# Designing a minibinder for a Lacibacter luteus DUF1311 protein

The target is a DUF1311 domain-containing protein from Lacibacter luteus.

Target sequence: MFRYTILFCILLTLSAYGNCFAQNEKTIDSLETKYQACLDEGKNMLDCSKSFYKVMDSMLNIVYFKIAAKLDSNHKIQLRNEQRSWLTSRNVYFKMTLNKFKQKHPGKSPLGNSSGAQDDAMIMHDENAQFVKERILALLKRTFN

Starting binder: MKEELEELLEELKEIREKLFEAYFEFQMMSLPDDMPMETYEELEEIIQKIDLKFFDAIEDVSDLIDEVEKELEELE

Here is the predicted structure of the unmutated complex.
């Protein structure tokens, strides 16, 4: 029993380079499971979505810089230009989700549990987190020729 | 000269690591929940500018690291 468990762990570590993409995807799956569990408790869904956004935002940087460090000079410059363009698009997207919130709840904060606004604030942060997550997944699948 | 470039390379990698840690802390900071919408909009624009500055700074340090590595390869 323990001998097979130890052998299985050794085989997994030997394939670590081949499984780097899968480990990053499993990390995202684990974070999404924790996020959903937070939402299912129903105590403060806005805090759940704010926290999930922050985790996705920092995960994006970890993934981006790890990939960039392994690229040759030309592909590194190419990825940098793509990421800078995406960051500009992110800012436009975040402005759009904020404007949607403002139109429904003028004068109310998207950060607090304002009466009647907390569900839409949670949705704004969730939409922003999903936008960032999709970029993380795109980076993990990015190949260079 | 080779030892001096190797020391510089190590220092630059430490600086980049510290920049990345600062960027992480910046991303994890919390804004007050009761912030008025107009103030939130103004701060968010500044936050997005600082985010891009962190990105560019880390990239520039990475470029300097690459130049030092290139110089070390030419000395071998």

All structures and binding effects here are predicted rather than measured, and could be mistaken.

## 1. F20V/L31T/D63Y

Binder F20 packs against target I62 and F65, loop residue L31 rests on target L111, and D63 forms a salt bridge with target R80. Do these mutations make the predicted association less stable?

Result: No, predicted stability is about the same, and the starting design remains the current lead. The new side chains make little contact, but binder Y23 and D34 gain contacts with target F65 and S109, respectively, which may compensate.

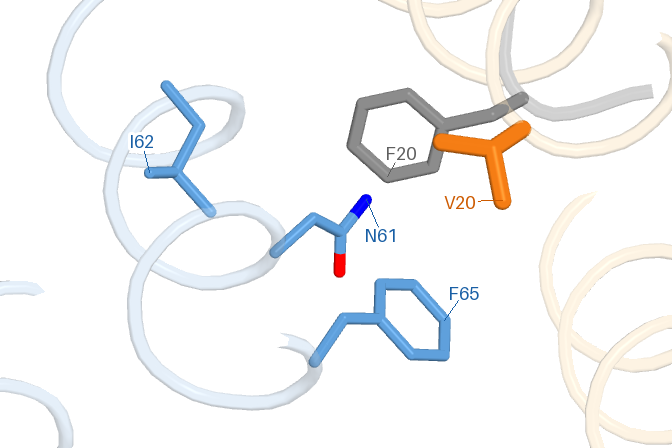
F20V near target N61, I62 and F65, with the old side chain gray, the new one orange and target residues blue. Each close-up shows one of several predicted models, with close polar atoms joined by dashes; only those that persist from model to model count as bonds in the text.

## 2. Y23L/I58V

In the binder's first helix, Y23 hydrogen-bonds to target N61; in the second, I58 packs against target F65. Might this pair make a weaker binder?

Result: Yes, a weaker binder is predicted. Both positions keep their packing partners, but leucine cannot hydrogen-bond to N61, and the smaller valine may cover F65 less well. Either could contribute.

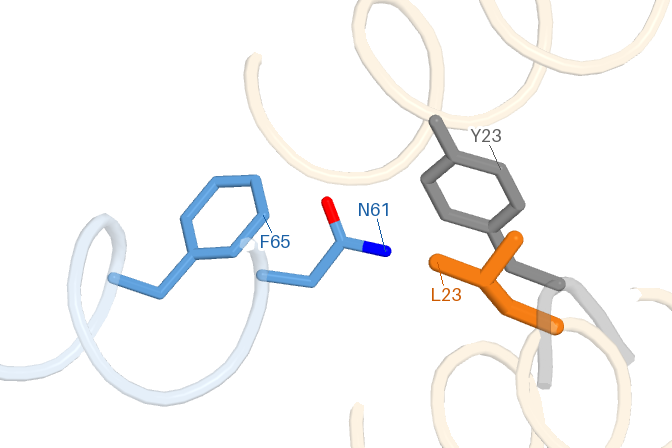
Y23L beside target N61 and F65.

## 3. E41K/F55S/E59Y

Binder E41 forms a salt bridge with target K102, F55 nestles among target Y64, F65, R80, Q83, R84 and L87, and E59 bonds to Y64 and R80. Weaker or stronger with these mutations?

Result: Much weaker, by prediction, and no reliable bound structure emerges. Plausibly, serine leaves the F55 pocket empty while lysine repels K102, but the effects cannot be separated.

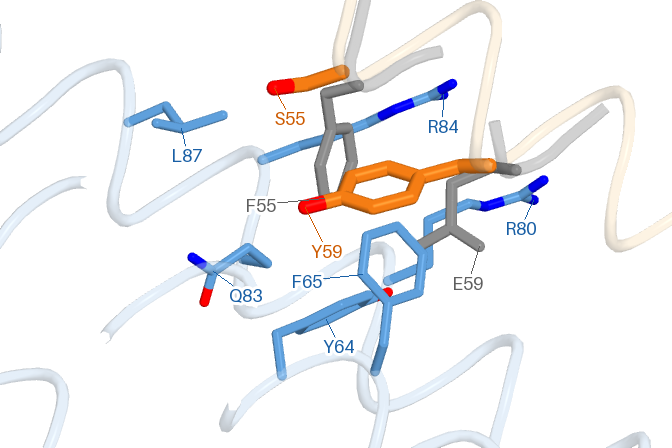
E59Y and F55S among target Y64, F65, R80, Q83, R84 and L87.

## 4. E44R/E59S/S62M

In the binder's second helix, E44 and S62 make no lasting target contact, while E59 bonds to target Y64 and R80. What's the binding verdict?

Result: Favorable: stronger predicted binding, and this candidate becomes the current lead. R44 lies against target F94 and hydrogen-bonds to its backbone, while M62 covers target F65, A68 and A69. S59 merely packs against R80, which gains salt bridges to binder D56 and D60. The added coverage may help, though no mutation can claim the gain alone.

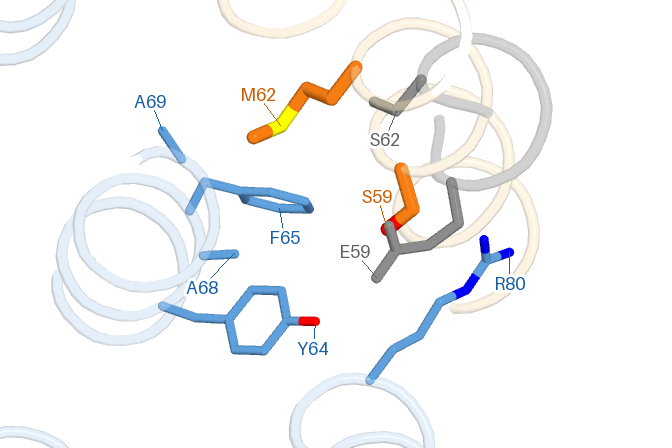
E59S and S62M facing target Y64, F65, A68, A69 and R80.

## 5. L31N/Q48I

Binder L31 touches target L111, and Q48 hydrogen-bonds to target N91. Is this a neutral change for binding?

Result: No, it is predicted to be detrimental. Binder N31 loses hold of the target, I48 packs against N91 without a hydrogen bond, and binder D33 loses contacts with target S109 and L111. A loosened loop together with the missing bond may explain the decline.

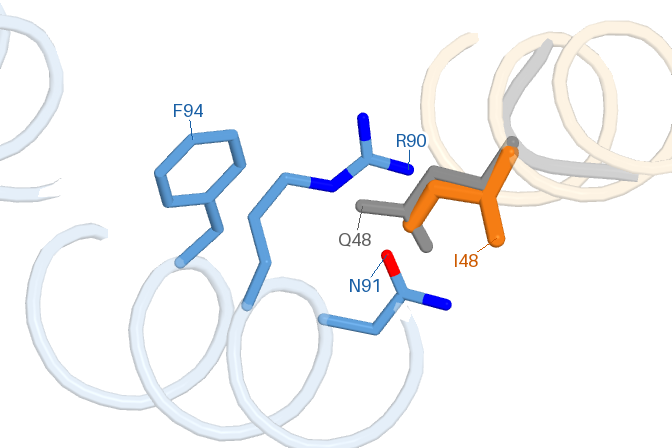
Q48I near target R90, N91 and F94.

## 6. Y40F/F55Y/K70R

Binder Y40 packs against target L98, P110 and L111, F55 fills its pocket, and K70 hydrogen-bonds to target S73. Do these mutations destabilize the modelled complex?

Result: No, predicted stability is much the same, so the current lead stays. F40 keeps the same partners, suggesting that the ring matters more than the hydroxyl. Y55 trades packing on target R80 and R84 for hydrogen bonds to target N61 and Q83. R70 only grazes S73.

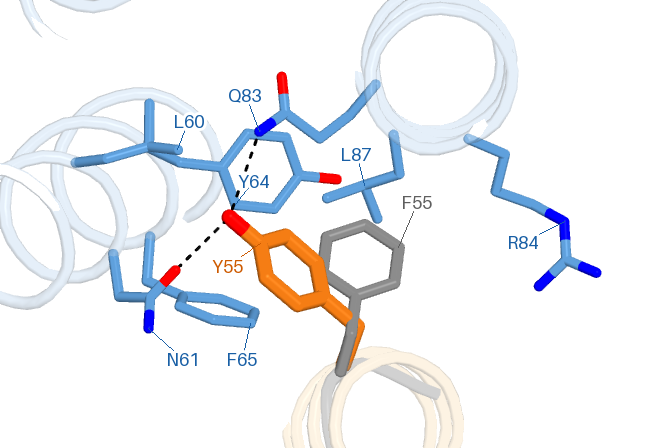
F55Y among target N61, Y64, F65, Q83, R84 and L87.

## 7. L31K/M62Y

Binder L31 rests on target L111, and M62 spans target F65, A68 and A69. Could you tell me whether this candidate binds more weakly?

Result: Yes, it is expected to bind more weakly. K31 still touches L111, but Y62 keeps only F65. A bulky ring may fit poorly beside the alanines, or lysine's charge may suit the nonpolar L111 badly.

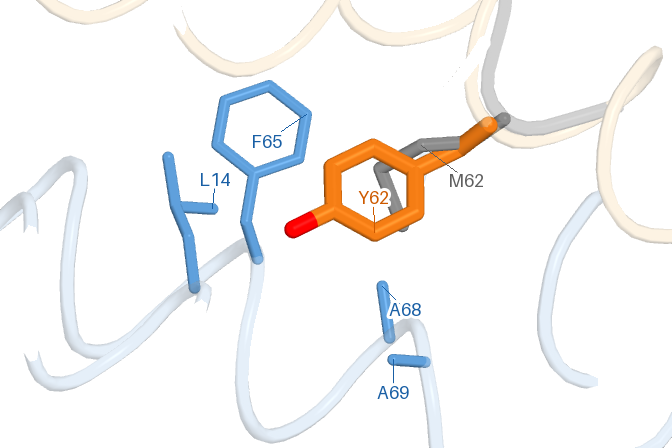
M62Y near target F65, A68 and A69.

## 8. M29Y/M37W/Q48H

The backbone of binder M29 hydrogen-bonds to target K54, M37 packs against target L98, F101 and K102, and Q48 bonds to target N91. Weaker or stronger?

Result: Neither, in the prediction, and the mutations are dropped. Y29 keeps the backbone bond, which needs no particular side chain, and W37 shifts toward target K102 and G107. H48 touches N91 without a hydrogen bond, so that bond alone seems dispensable.

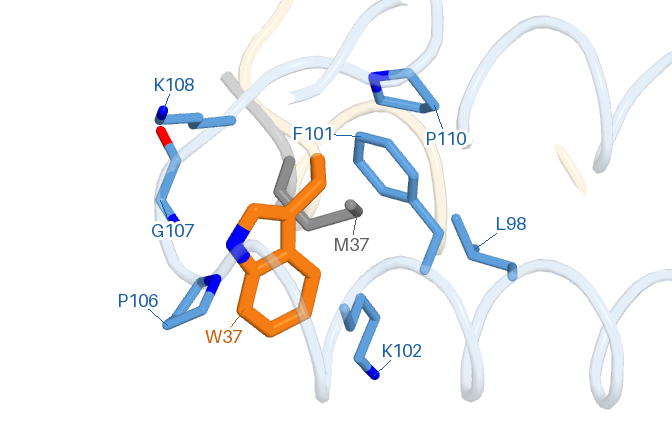
M37W beside target L98, F101, K102 and G107.

## 9. D33E/M37A

Binder D33 forms a salt bridge with target K50 and touches target S109, L111 and G112. M37, early in the second helix, lies against target L98, F101 and K102. What's the verdict on this pair?

Result: Favorable: binding is predicted to strengthen, making this the current lead. E33 keeps those contacts and adds a backbone hydrogen bond to G112, despite approaching the like-charged target D47. A37 leaves L98 but reaches target P110 and bonds backbone to backbone with target K108. Binder M35 and E38 also gain hydrogen bonds to this target loop. The small alanine may let the backbones approach, though glutamate's extra reach could matter too.

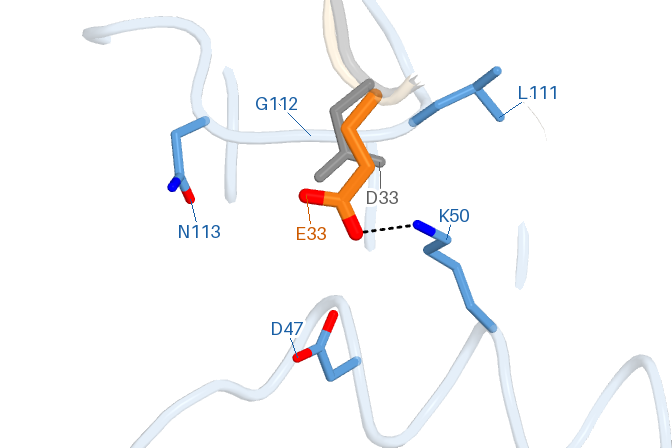
D33E near target D47, K50, L111 and G112.

## 10. Y23L/Q27N/D51E

Binder Y23 hydrogen-bonds to target N61, Q27 to target D57 and N61, and D51 pairs with target R90. Is this change neutral for binding?

Result: Yes, it is predicted to be neutral, and the current lead holds. L23 packs against N61, N27 bonds only to D57, and E51 keeps the salt bridge while nearing the negative D57. Tolerance of Y23L here hints that I58V hurt candidate 2, although the backgrounds differ.

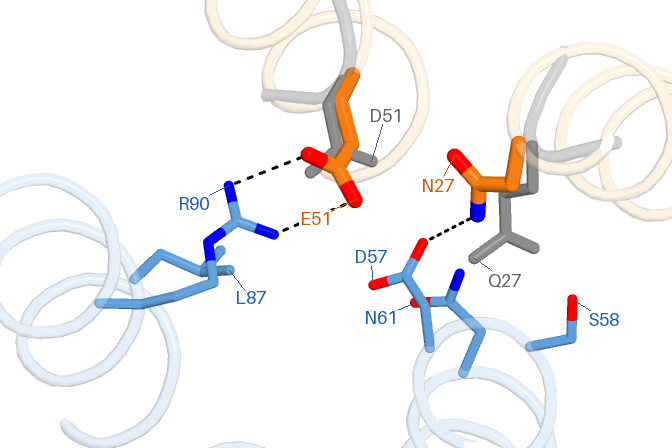
Q27N and D51E near target D57, N61 and R90.

## 11. Y23E/F24I/F55H

Binder Y23 bonds to target N61, F24 lies against target S58, and F55 occupies the pocket between target F65 and L87. Does this set make the predicted association less stable?

Result: Yes, predicted stability falls. E23 still bonds to N61 and I24 still touches S58, but H55 retains only target Y64 and F65. Binder Q27 also loses its hydrogen bonds to target D57. The smaller, more polar histidine underfilling the pocket is a likely contributor.

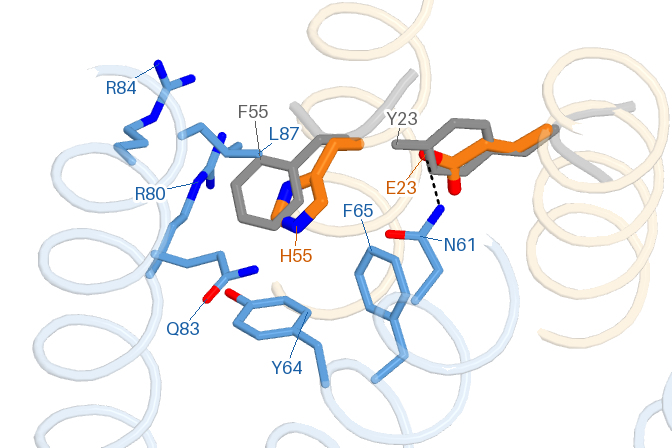
F55H and Y23E near target N61, Y64, F65, Q83 and L87.

## 12. E21Q/Q27N/D34S

Binder E21 has no stable target partner, Q27 bonds to target D57 and N61, and D34 brushes target S109. Would these mutations give a weaker binder?

Result: Not weaker, just equivalent in the prediction, so they are not kept. N27 holds on to D57, while Q21 and S34 hardly meet the target, which probably explains their tolerance.

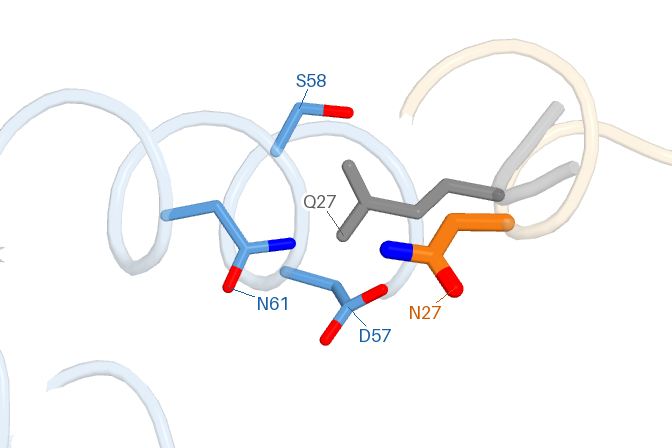
Q27N beside target D57, S58 and N61.

## 13. Q27N/D51E

This candidate shortens binder Q27, which bonds to target D57 and N61, and lengthens D51, the partner of target R90. Weaker or stronger?

Result: Neither is predicted, and the current lead is unchanged. N27 only skims its partners, suggesting that those hydrogen bonds are not essential. E51 preserves the charge pairing with R90.

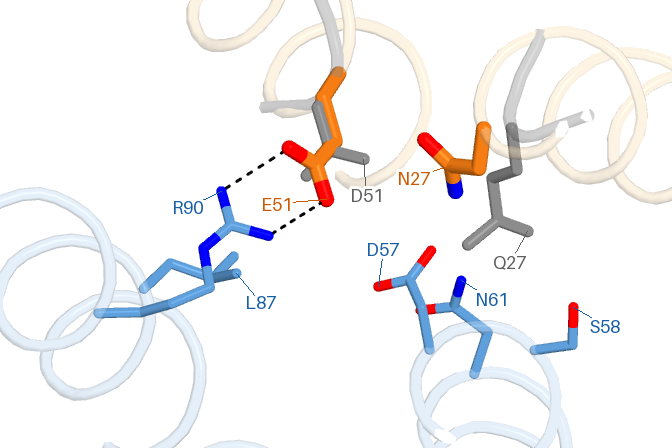
Q27N and D51E with target D57, S58, N61, L87 and R90.

## 14. Q27N/D34S

Binder Q27 bonds to target D57 and N61, while loop residue D34 sits lightly against target S109. What's the binding verdict?

Result: Indifferent: no real predicted change, and the current lead stays. Both new side chains make only faint contact. A new hydrogen bond from binder S30 to target K54 may offset the losses.

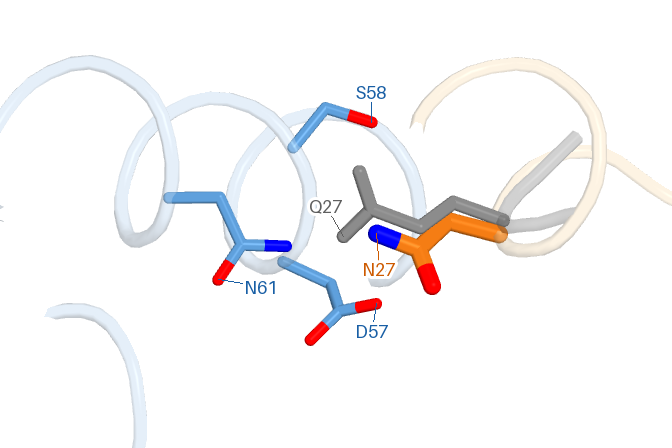
Q27N near target D57, S58 and N61.

## 15. F20M/M35L/D51E

Binder F20 touches target F65, M35 packs against target L111 and bonds through its backbone to target S109, and D51 pairs with target R90. Is this a neutral change?

Result: Yes, neutral by prediction, and it is not carried forward. Each replacement keeps those contacts, probably because it preserves the nonpolar or acidic character of the original.

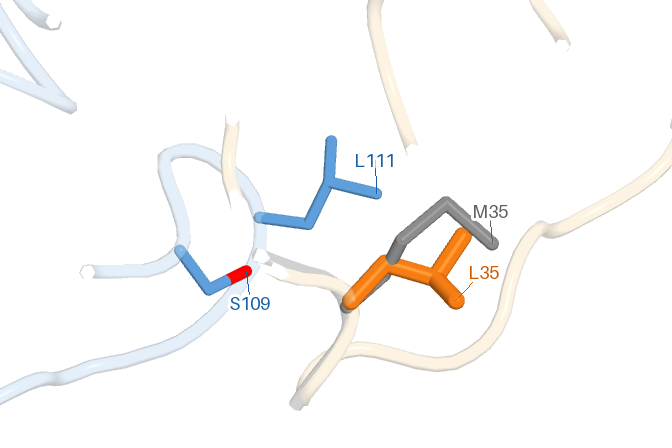
M35L beside target S109 and L111.

## 16. S30D/M35L/M62S

Binder S30 grazes target K54, M35 contacts target S109 and L111, and M62 covers target F65, A68 and A69. Do these mutations make the modelled association less stable?

Result: No, computed stability is about the same. D30 gains a salt bridge with K54, L35 keeps its contacts, and S62 falls out of contact. The new bridge may offset the lost packing, or M62 may have contributed little to candidate 4's gain.

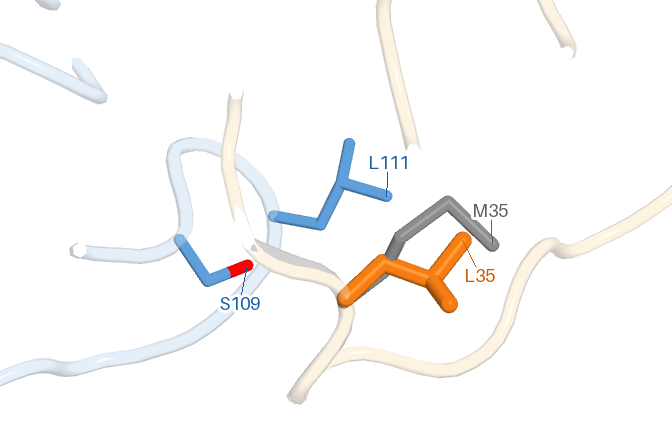
M35L against target S109 and L111.

## What this target wants from a binder

The best design overall is candidate 9, which carries D33E/M37A/E44R/E59S/S62M. It is predicted to bind better than the starting design, with a confidently modelled interface.

Final binder: MKEELEELLEELKEIREKLFEAYFEFQMMSLPEDMPAETYEELREIIQKIDLKFFDAISDVMDLIDEVEKELEELE

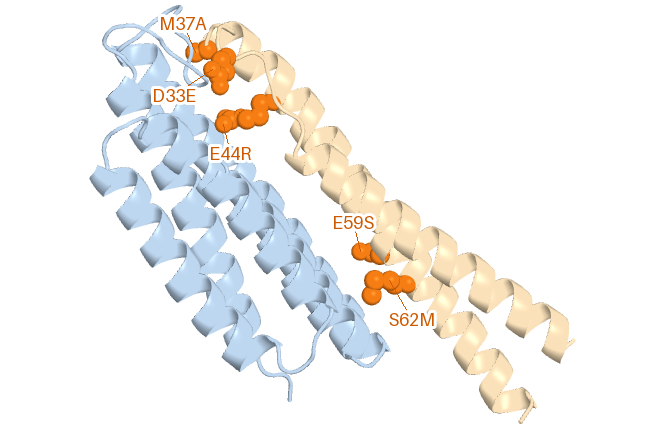
The final complex, with the target pale blue, the binder pale orange and side chains that differ from the start as orange spheres.

The predictions favor a large aromatic residue, phenylalanine or tyrosine, at binder position 55, in the pocket lined by target Y64, F65, Q83 and L87. Binder I58 and M62 extend the packing over F65, although methionine appears optional. Either aromatic also serves at binder position 40, against target L98, P110 and L111.

They also favor close backbone contact with the target loop from G107 to G112, achieved with binder E33 and a small A37, supported by a nonpolar residue at 35. Binder R44 adds a long side chain over target F94. The favorable mutations arrived in groups, so their individual worth is uncertain.

Acidic binder residues complement the target's positive charges: E33 with K50, E41 with K102, D51 with R90, D56, D60 and D63 with R80, and D66 with K76. Binder positions 20, 21, 27, 29 and 34 tolerate the substitutions tried.

Above all, the predictions argue against a smaller, polar residue at binder position 55. I58V, M62Y, Q48I, E41K, E59Y and asparagine or lysine at 31 also warrant caution, though each appears only alongside other mutations in candidates predicted to bind more weakly.